A protein surface that mixes acidic side chains with greasy ones poses an awkward chemical problem. A binder gains by covering the nonpolar atoms, but any carboxylate it shuts away from water needs new partners. This site on a glutamyl-tRNA amidotransferase from Bdellovibrionota offered such a mixture, spread over helices and loops.

The target, possibly a single domain of the protein: MLSEKINEDLKNAMKQGDKERLNALRNLKARFIENKTAAKVLPEQEVLVSYYKKLKDSMSSFPEGHALRLSTERELKFLDPYMPAQMAETEVRAIIQTIVGKLEKPNMGAVMKELTPQIKGLFDGKRANDLVKEILG

The starting nanobody: QVQLVESGGGLVQPRGSLRLSCAASGFTVSFYLMSWYRQAPGKEREMVSTILPNTGTTNYSDSVKGRFTISRDNAKNTVYLHMNSLKPEDTAVYYCNALYGRGRPWGQGTQVTVSS

A model of the two together, with the target as the first chain:
């Protein structure tokens, strides 16, 4: 899934002639390719997070205003959209209300069973549980 | 460069209809959670509708449920908000948004005015 997003965004960067974004995405894709042949294959999201941290750490080796620091800052910005994101609570509440409206006898277990796949990786599970409790009353 | 451009707003009579468009460039709308928000004068920005990545499952705030429909045209890379049975309280600037990592890109907004 993450690699599919990257591949589509590579196509978009090529169409727009966005050289810096294209280079950043190619670098990330190279990390995914290396991972596929590694002795221990990691989930793509872990590869991304590790690479992001590595870039961020390497940036601190250069003084502010240094060309390599500035180019690394720009690369990080192009990777930000793929980093773990969080849905707004209002968005999660709307999903919960839709699920509750479809169920004849909504209860915590039934709601969470349908909610979890939709928010996994995008919202905190403990807070989502609290929101369901709040809505069910 | 990632960009969202809203259009389709205007002046409409109560119980009228409008279709808002959100044209996206630089990314593929079907891979991201896409949302409509609105902000009336003196009020906080509020969520109106969402369409989930891939599956296209739609969700709505209680204030618009049954009246508004969010949809997605993947060929045009565009998200729509079909607004029916409009009321004066729907008057607001409507914003398109994508869940696109830490920085959620927003459009410039399109004004919807429902006059009596």
């Amino acid at each position: 899934m993450l690699s599919e997003k990257i591949n589509e965004d590579l196509k978009n960067a090529m169409k727009q002639g966005d050289k810096e974004r294209l280079n950043a995405l190619r670098n990330l894709k190279a990390r995914f390719i290396e991972n596929k042949t590694a002795a221990k294959v990691l989930p793509e999201q872990e590869v991304l997070v590790s690479y992001y941290k590595k870039l961020k750490d390497s940036m601190s080796s250069f003084p502010e205003g240094h060309a390599l620091r500035l180019s690394t800052e720009r690369e990080l910005k192009f990777l930000d959209p793929y980093m773990p994101a969080q849905m707004a609570e209002t968005e999660v509440r709307a999903i919960i209300q839709t699920i509750v409206g479809k169920l004849e006898k909504p209860n915590m277990g039934a709601v969470m069973k349908e909610l979890t796949p939709q928010i996994k990786g995008l919202f905190d599970g403990k807070r989502a549980n609290d929101l369901v409790k709040e809505i069910l009353g | 460069q990632v960009q969202l451009v809203e259009s389709g707003g205007g002046l409409v009579q109560p119980r009228g209809s409008l279709r808002l468009s959100c044209a996206a460039s630089g990314f593929t709308v079907s891979f991201y959670l896409m949302s409509w928000y609105r902000q009336a004068p003196g009020k906080e920005r509020e969520m109106v509708s969402t369409i989930l990545p891939n599956t296209g499952t739609t969700n709505y705030s209680d204030s618009v449920k049954g009246r508004f429909t969010i949809s997605r045209d993947n060929a045009k890379n565009t998200v729509y908000l079909h607004m029916n049975s409009l009321k004066p309280e729907d008057t607001a600037v409507y914003y398109c948004n994508a869940l696109y990592g830490r920085g959620r890109p927003w459009g410039q907004g399109t004004q919807v005015t429902v006059s009596s």

Every structure and binding outcome here was computed rather than measured. Each mutant was made from the best design so far, called the template, and compared with it. Residues are numbered sequentially along each chain, without an antibody scheme.

## p.Phe31Met

The binder's Phe31, in CDR1, lay against target Glu4, Lys5 and Glu8. With methionine there, the complex was predicted to hold about as tightly as the template's, and the edit was not kept. Met31 still reached Glu4 and Glu8, suggesting that the aromatic ring offered little that a flexible chain could not.

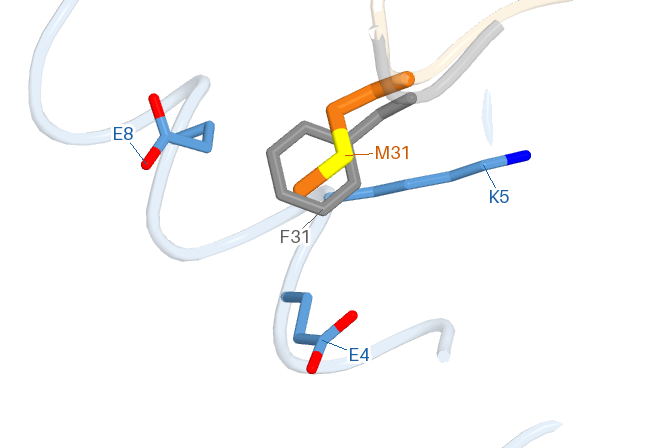
The p.Phe31Met edit, with the old side chain in gray, the new one in orange, and target Glu4, Lys5 and Glu8 in blue. Throughout, dashed lines are the polar contacts of just the one model drawn; the description keeps to bonds found in a majority of the models.

## p.Thr50Arg

Thr50 in CDR2 rested on the target's Glu91. Swapping in arginine likely made the nanobody a looser binder, so threonine stayed. No reliable bound arrangement emerged. A positive charge beside glutamate looks attractive, but there may have been no room for so long a side chain.

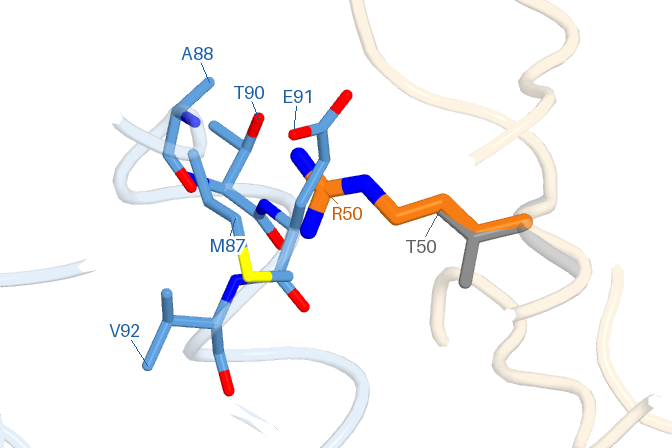
The p.Thr50Arg mutant laid onto the template's pose, near target Met87, Thr90 and Glu91.

## p.Asn54Lys

Asn54, also in CDR2, had no consistent partner on the target. The lysine form performed on a par with the template in the predictions and was set aside. Lys54 found no lasting contact either, which probably explains why the added charge mattered so little.

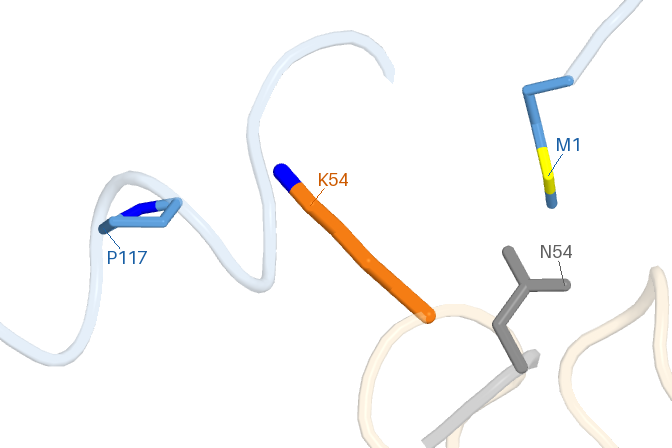
The p.Asn54Lys edit with target Met1 and Pro117.

## p.Leu33Met

Leu33 in CDR1 sat against the target's Met87. With methionine in its place, affinity was expected to increase, and this mutant became the template. Met33 kept the Met87 contact and also lay against target Glu91. Its longer, unbranched chain plausibly covered more surface while remaining nonpolar.

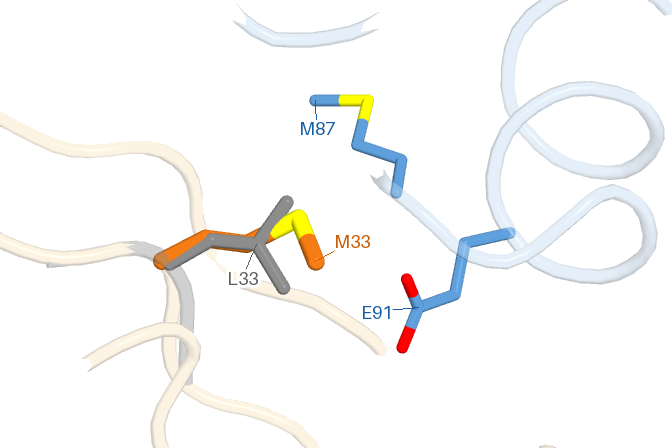
The p.Leu33Met edit beside target Met87 and Glu91.

## p.Leu52Asn

Leu52 in CDR2 touched target Ile95 and Gln118. With asparagine there, the binder was predicted to bind less avidly, and the edit was dropped.

Asn52 stayed against Gln118 and hydrogen-bonded to its backbone, but left Ile95. The binder's Thr55 picked up target Pro117, while Thr57 and Asn59 engaged Gln118. Meanwhile, Met33 and Thr50 lost target Glu91, and Asn59 lost its hydrogen bond to target Thr98. The new contacts apparently could not repay the lost grip on that helix.

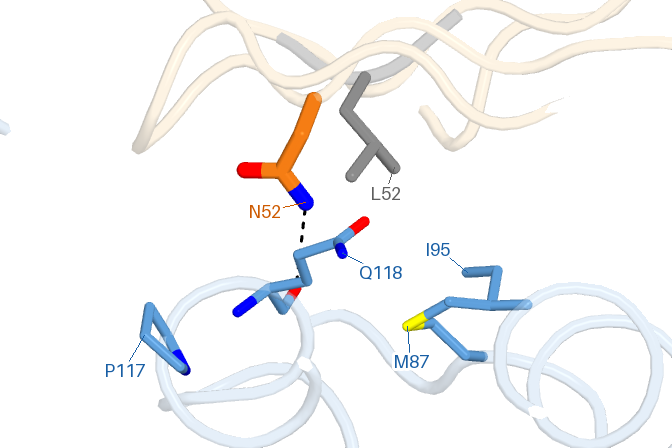
The p.Leu52Asn edit among target Met87, Ile95, Pro117 and Gln118.

## p.Leu52His

Histidine next replaced the same leucine against target Ile95 and Gln118. The modelled complex held less tightly than the template's, so Leu52 remained. The new contacts could not be placed with confidence. Both replacements were more polar than leucine, suggesting that this spot preferred an aliphatic side chain.

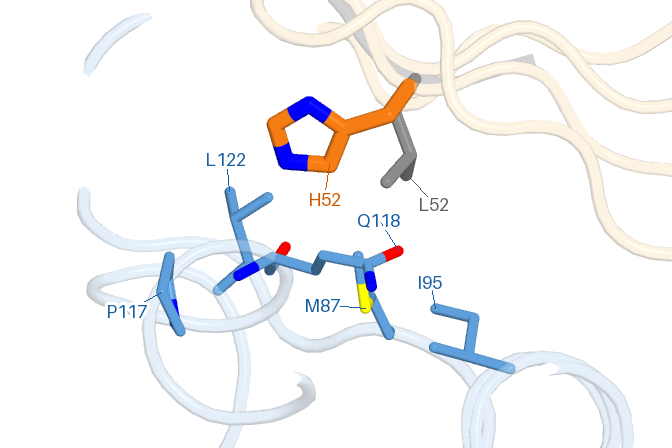
The p.Leu52His mutant overlaid on the template's pose, with target Ile95, Gln118 and Leu122.

## p.Leu99Ile

Leu99 in CDR3 nestled against the target loop at Ala85, Gln86 and Met87. Changing it to isoleucine likely made a far looser binder, and the template stood. The mutant had no dependable pose. Since isoleucine is just as greasy but branches closer to the backbone, shape was the probable problem.

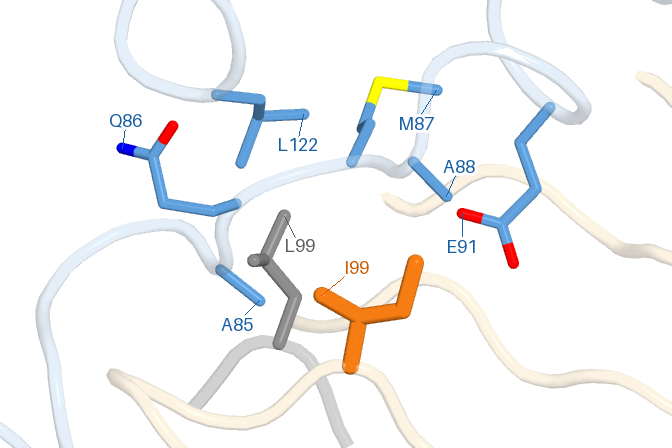
The p.Leu99Ile edit with target Ala85, Gln86, Met87 and Leu122.

## p.Phe31Asn

Asparagine replaced the binder's Phe31, which touched target Glu4, Lys5 and Glu8 and made a backbone hydrogen bond to Lys5. This form was computed to perform better against the target and became the template, with Met33 retained. Asn31 hydrogen-bonded to Glu8. Given that methionine had made little difference, a small polar group may have suited this charged patch better than either greasy one.

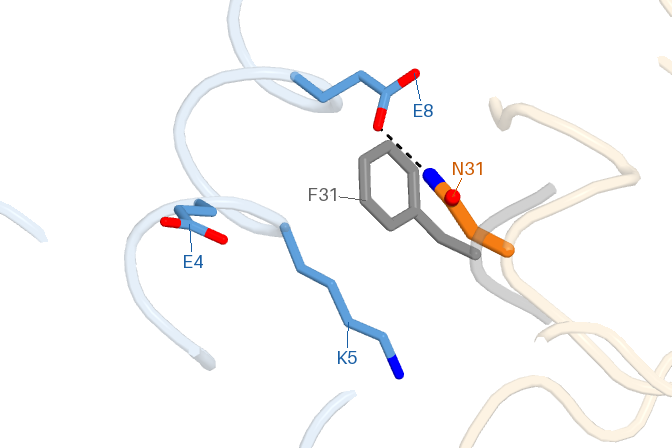
The p.Phe31Asn edit beside target Glu4, Lys5 and Glu8.

## p.Arg104His

Arg104 in CDR3 formed a salt bridge with target Glu91. With histidine substituted, predicted affinity fell steeply, so arginine was kept. No trustworthy pose was found. Histidine is shorter and mostly uncharged at neutral pH, and probably could not sustain the ion pair.

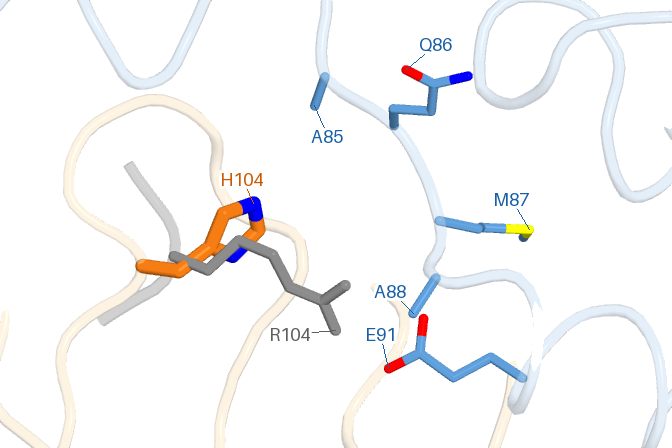
The p.Arg104His mutant laid onto the template's pose, with target Ala85, Met87 and Glu91.

## p.Ser35Tyr

Ser35 in CDR1 only grazed target Glu91 in this template. The binder carrying tyrosine there was expected to bind far less avidly and was discarded. Its placement was uncertain, but a large ring in a serine's space could well have crowded Glu91 and the binder residues around it.

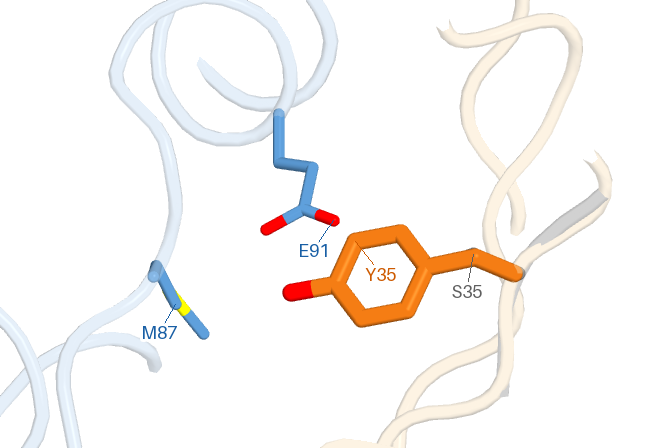
The p.Ser35Tyr mutant overlaid on the template's pose, beside target Met87 and Glu91.

## p.Arg102Glu

This edit reversed the charge of CDR3's Arg102, which sat near the target's similarly positive Lys56. The arginine also touched target Asp80 and Met83, sharing a backbone-to-backbone hydrogen bond with Asp80. The mutant complex was predicted to hold less tightly, leaving the template unchanged.

Glu102 merely brushed target Tyr82, Met83 and Pro84, and the binder's Met47 lost contact with target Glu91. Any relief from Lys56 was perhaps outweighed by losing Asp80, which glutamate would tend to repel.

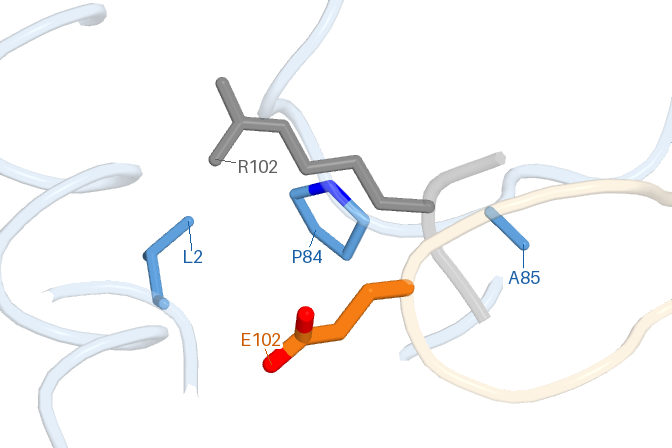
The p.Arg102Glu edit, with the template laid onto the new pose, near target Leu2, Pro84 and Ala85.

## p.Arg104Tyr

Tyrosine was now tried in place of Arg104, the binder's salt-bridge partner for target Glu91. The edit likely made the nanobody a much looser binder and was not carried forward. No clear pose resulted. Tyrosine and histidine can both donate hydrogen bonds, so arginine's charge and reach seemed to be what mattered.

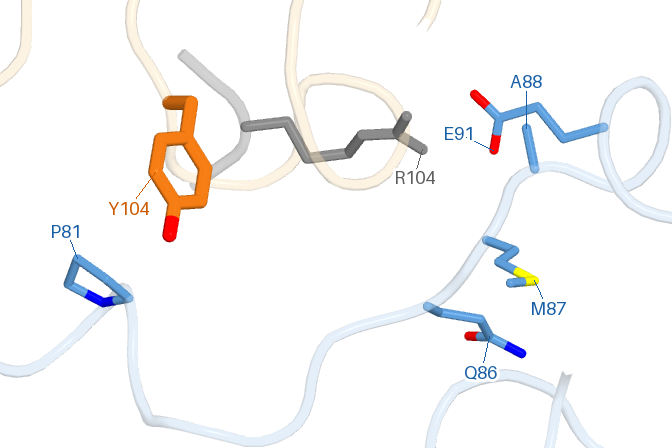
The p.Arg104Tyr mutant set onto the template's pose, with target Pro81, Met87 and Glu91.

## p.Leu99Arg

In the current template, the binder's Leu99 touched target Ala85 and Leu122. The arginine form performed far worse in the predictions, and leucine stayed. There was no convincing pose to inspect. Together with isoleucine, the result suggested a snug nonpolar space that tolerated neither a long charged chain nor different branching.

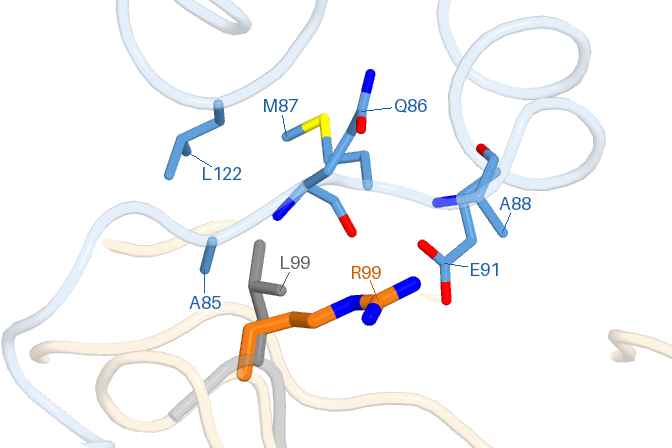
The p.Leu99Arg mutant laid onto the template's pose, among target Ala85, Met87, Glu91 and Leu122.

## p.Gly103Asp

Gly103 in CDR3 made only glancing contact with target Asp80. With aspartate there, affinity was predicted to rise greatly, and the mutant became the template.

Asp103 itself had no stable target contact, but the binder shifted. Its Asn31 met target Pro43, Tyr32 settled against target Gln45, and the Leu99 backbone hydrogen-bonded to Gln45. In exchange, Tyr100 left target Pro81, and Arg102 lost its backbone-to-backbone bond with Asp80. Replacing flexible glycine may have favored another loop shape, though the contacts did not establish the cause.

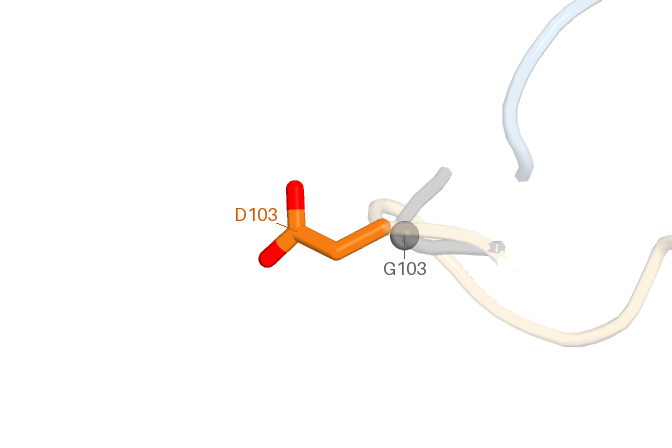
The p.Gly103Asp edit, with the template laid onto the new pose and no target residue near enough to draw.

## p.Ser35Thr

In the shifted template, the binder's Ser35 hydrogen-bonded to target Glu91. With threonine, the nanobody was expected to bind about as avidly, so serine was retained. Thr35 preserved the bond and added packing against Glu91. Unlike tyrosine, it presumably kept the hydroxyl in position with little extra bulk.

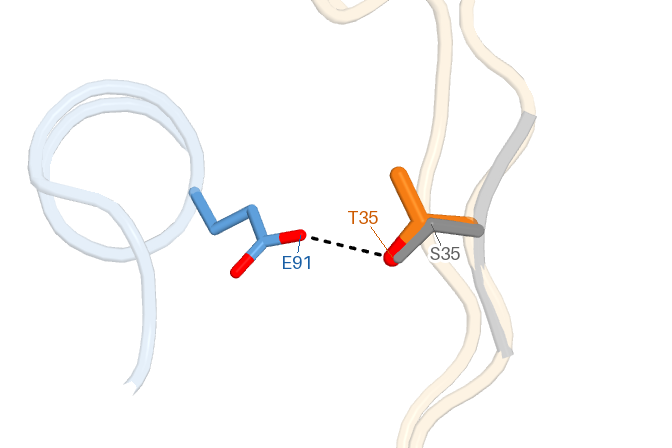
The p.Ser35Thr edit next to target Glu91.

## What this target wanted

The best design was p.Phe31Asn/p.Leu33Met/p.Gly103Asp, predicted to bind far better than the starting nanobody through a confidently modelled interface.

Its sequence: QVQLVESGGGLVQPRGSLRLSCAASGFTVSNYMMSWYRQAPGKEREMVSTILPNTGTTNYSDSVKGRFTISRDNAKNTVYLHMNSLKPEDTAVYYCNALYGRDRPWGQGTQVTVSS

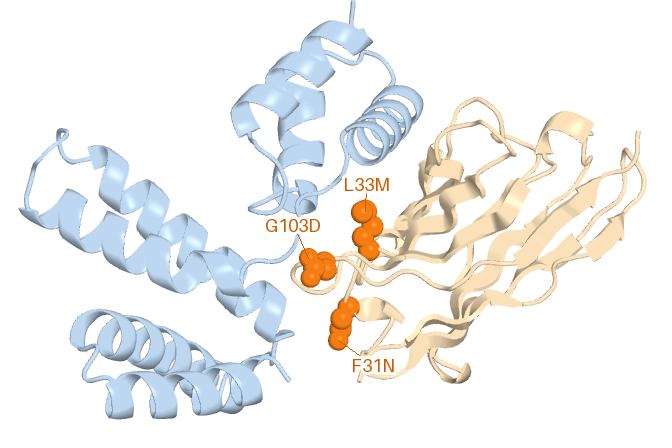
The final complex, with the target in pale blue, the binder in pale orange and the side chains that differ from the start as orange spheres.

The predictions favored surrounding the target's Glu91 with polar partners: a salt bridge from the binder's Arg104, and hydrogen bonds from framework Tyr37 and a serine or threonine at position 35. Beside these, they favored well-fitted nonpolar side chains, with Met33 on target Met87 and Glu91, Leu52 on Ile95 and Gln118, and Leu99 on Ala85, Met87 and Leu122. The binder's Met47 and Asn59 also held the Glu91 helix, although they, like Tyr37, were never varied.

Elsewhere on the binder, the models preferred asparagine to a greasy residue at position 31, arginine to glutamate at 102, and aspartate to glycine at 103, where the benefit appeared indirect. They argued against bulky replacements at 35 or 50, polar ones at 52, a change of shape or charge at 99, and giving up the long, positive side chain at 104.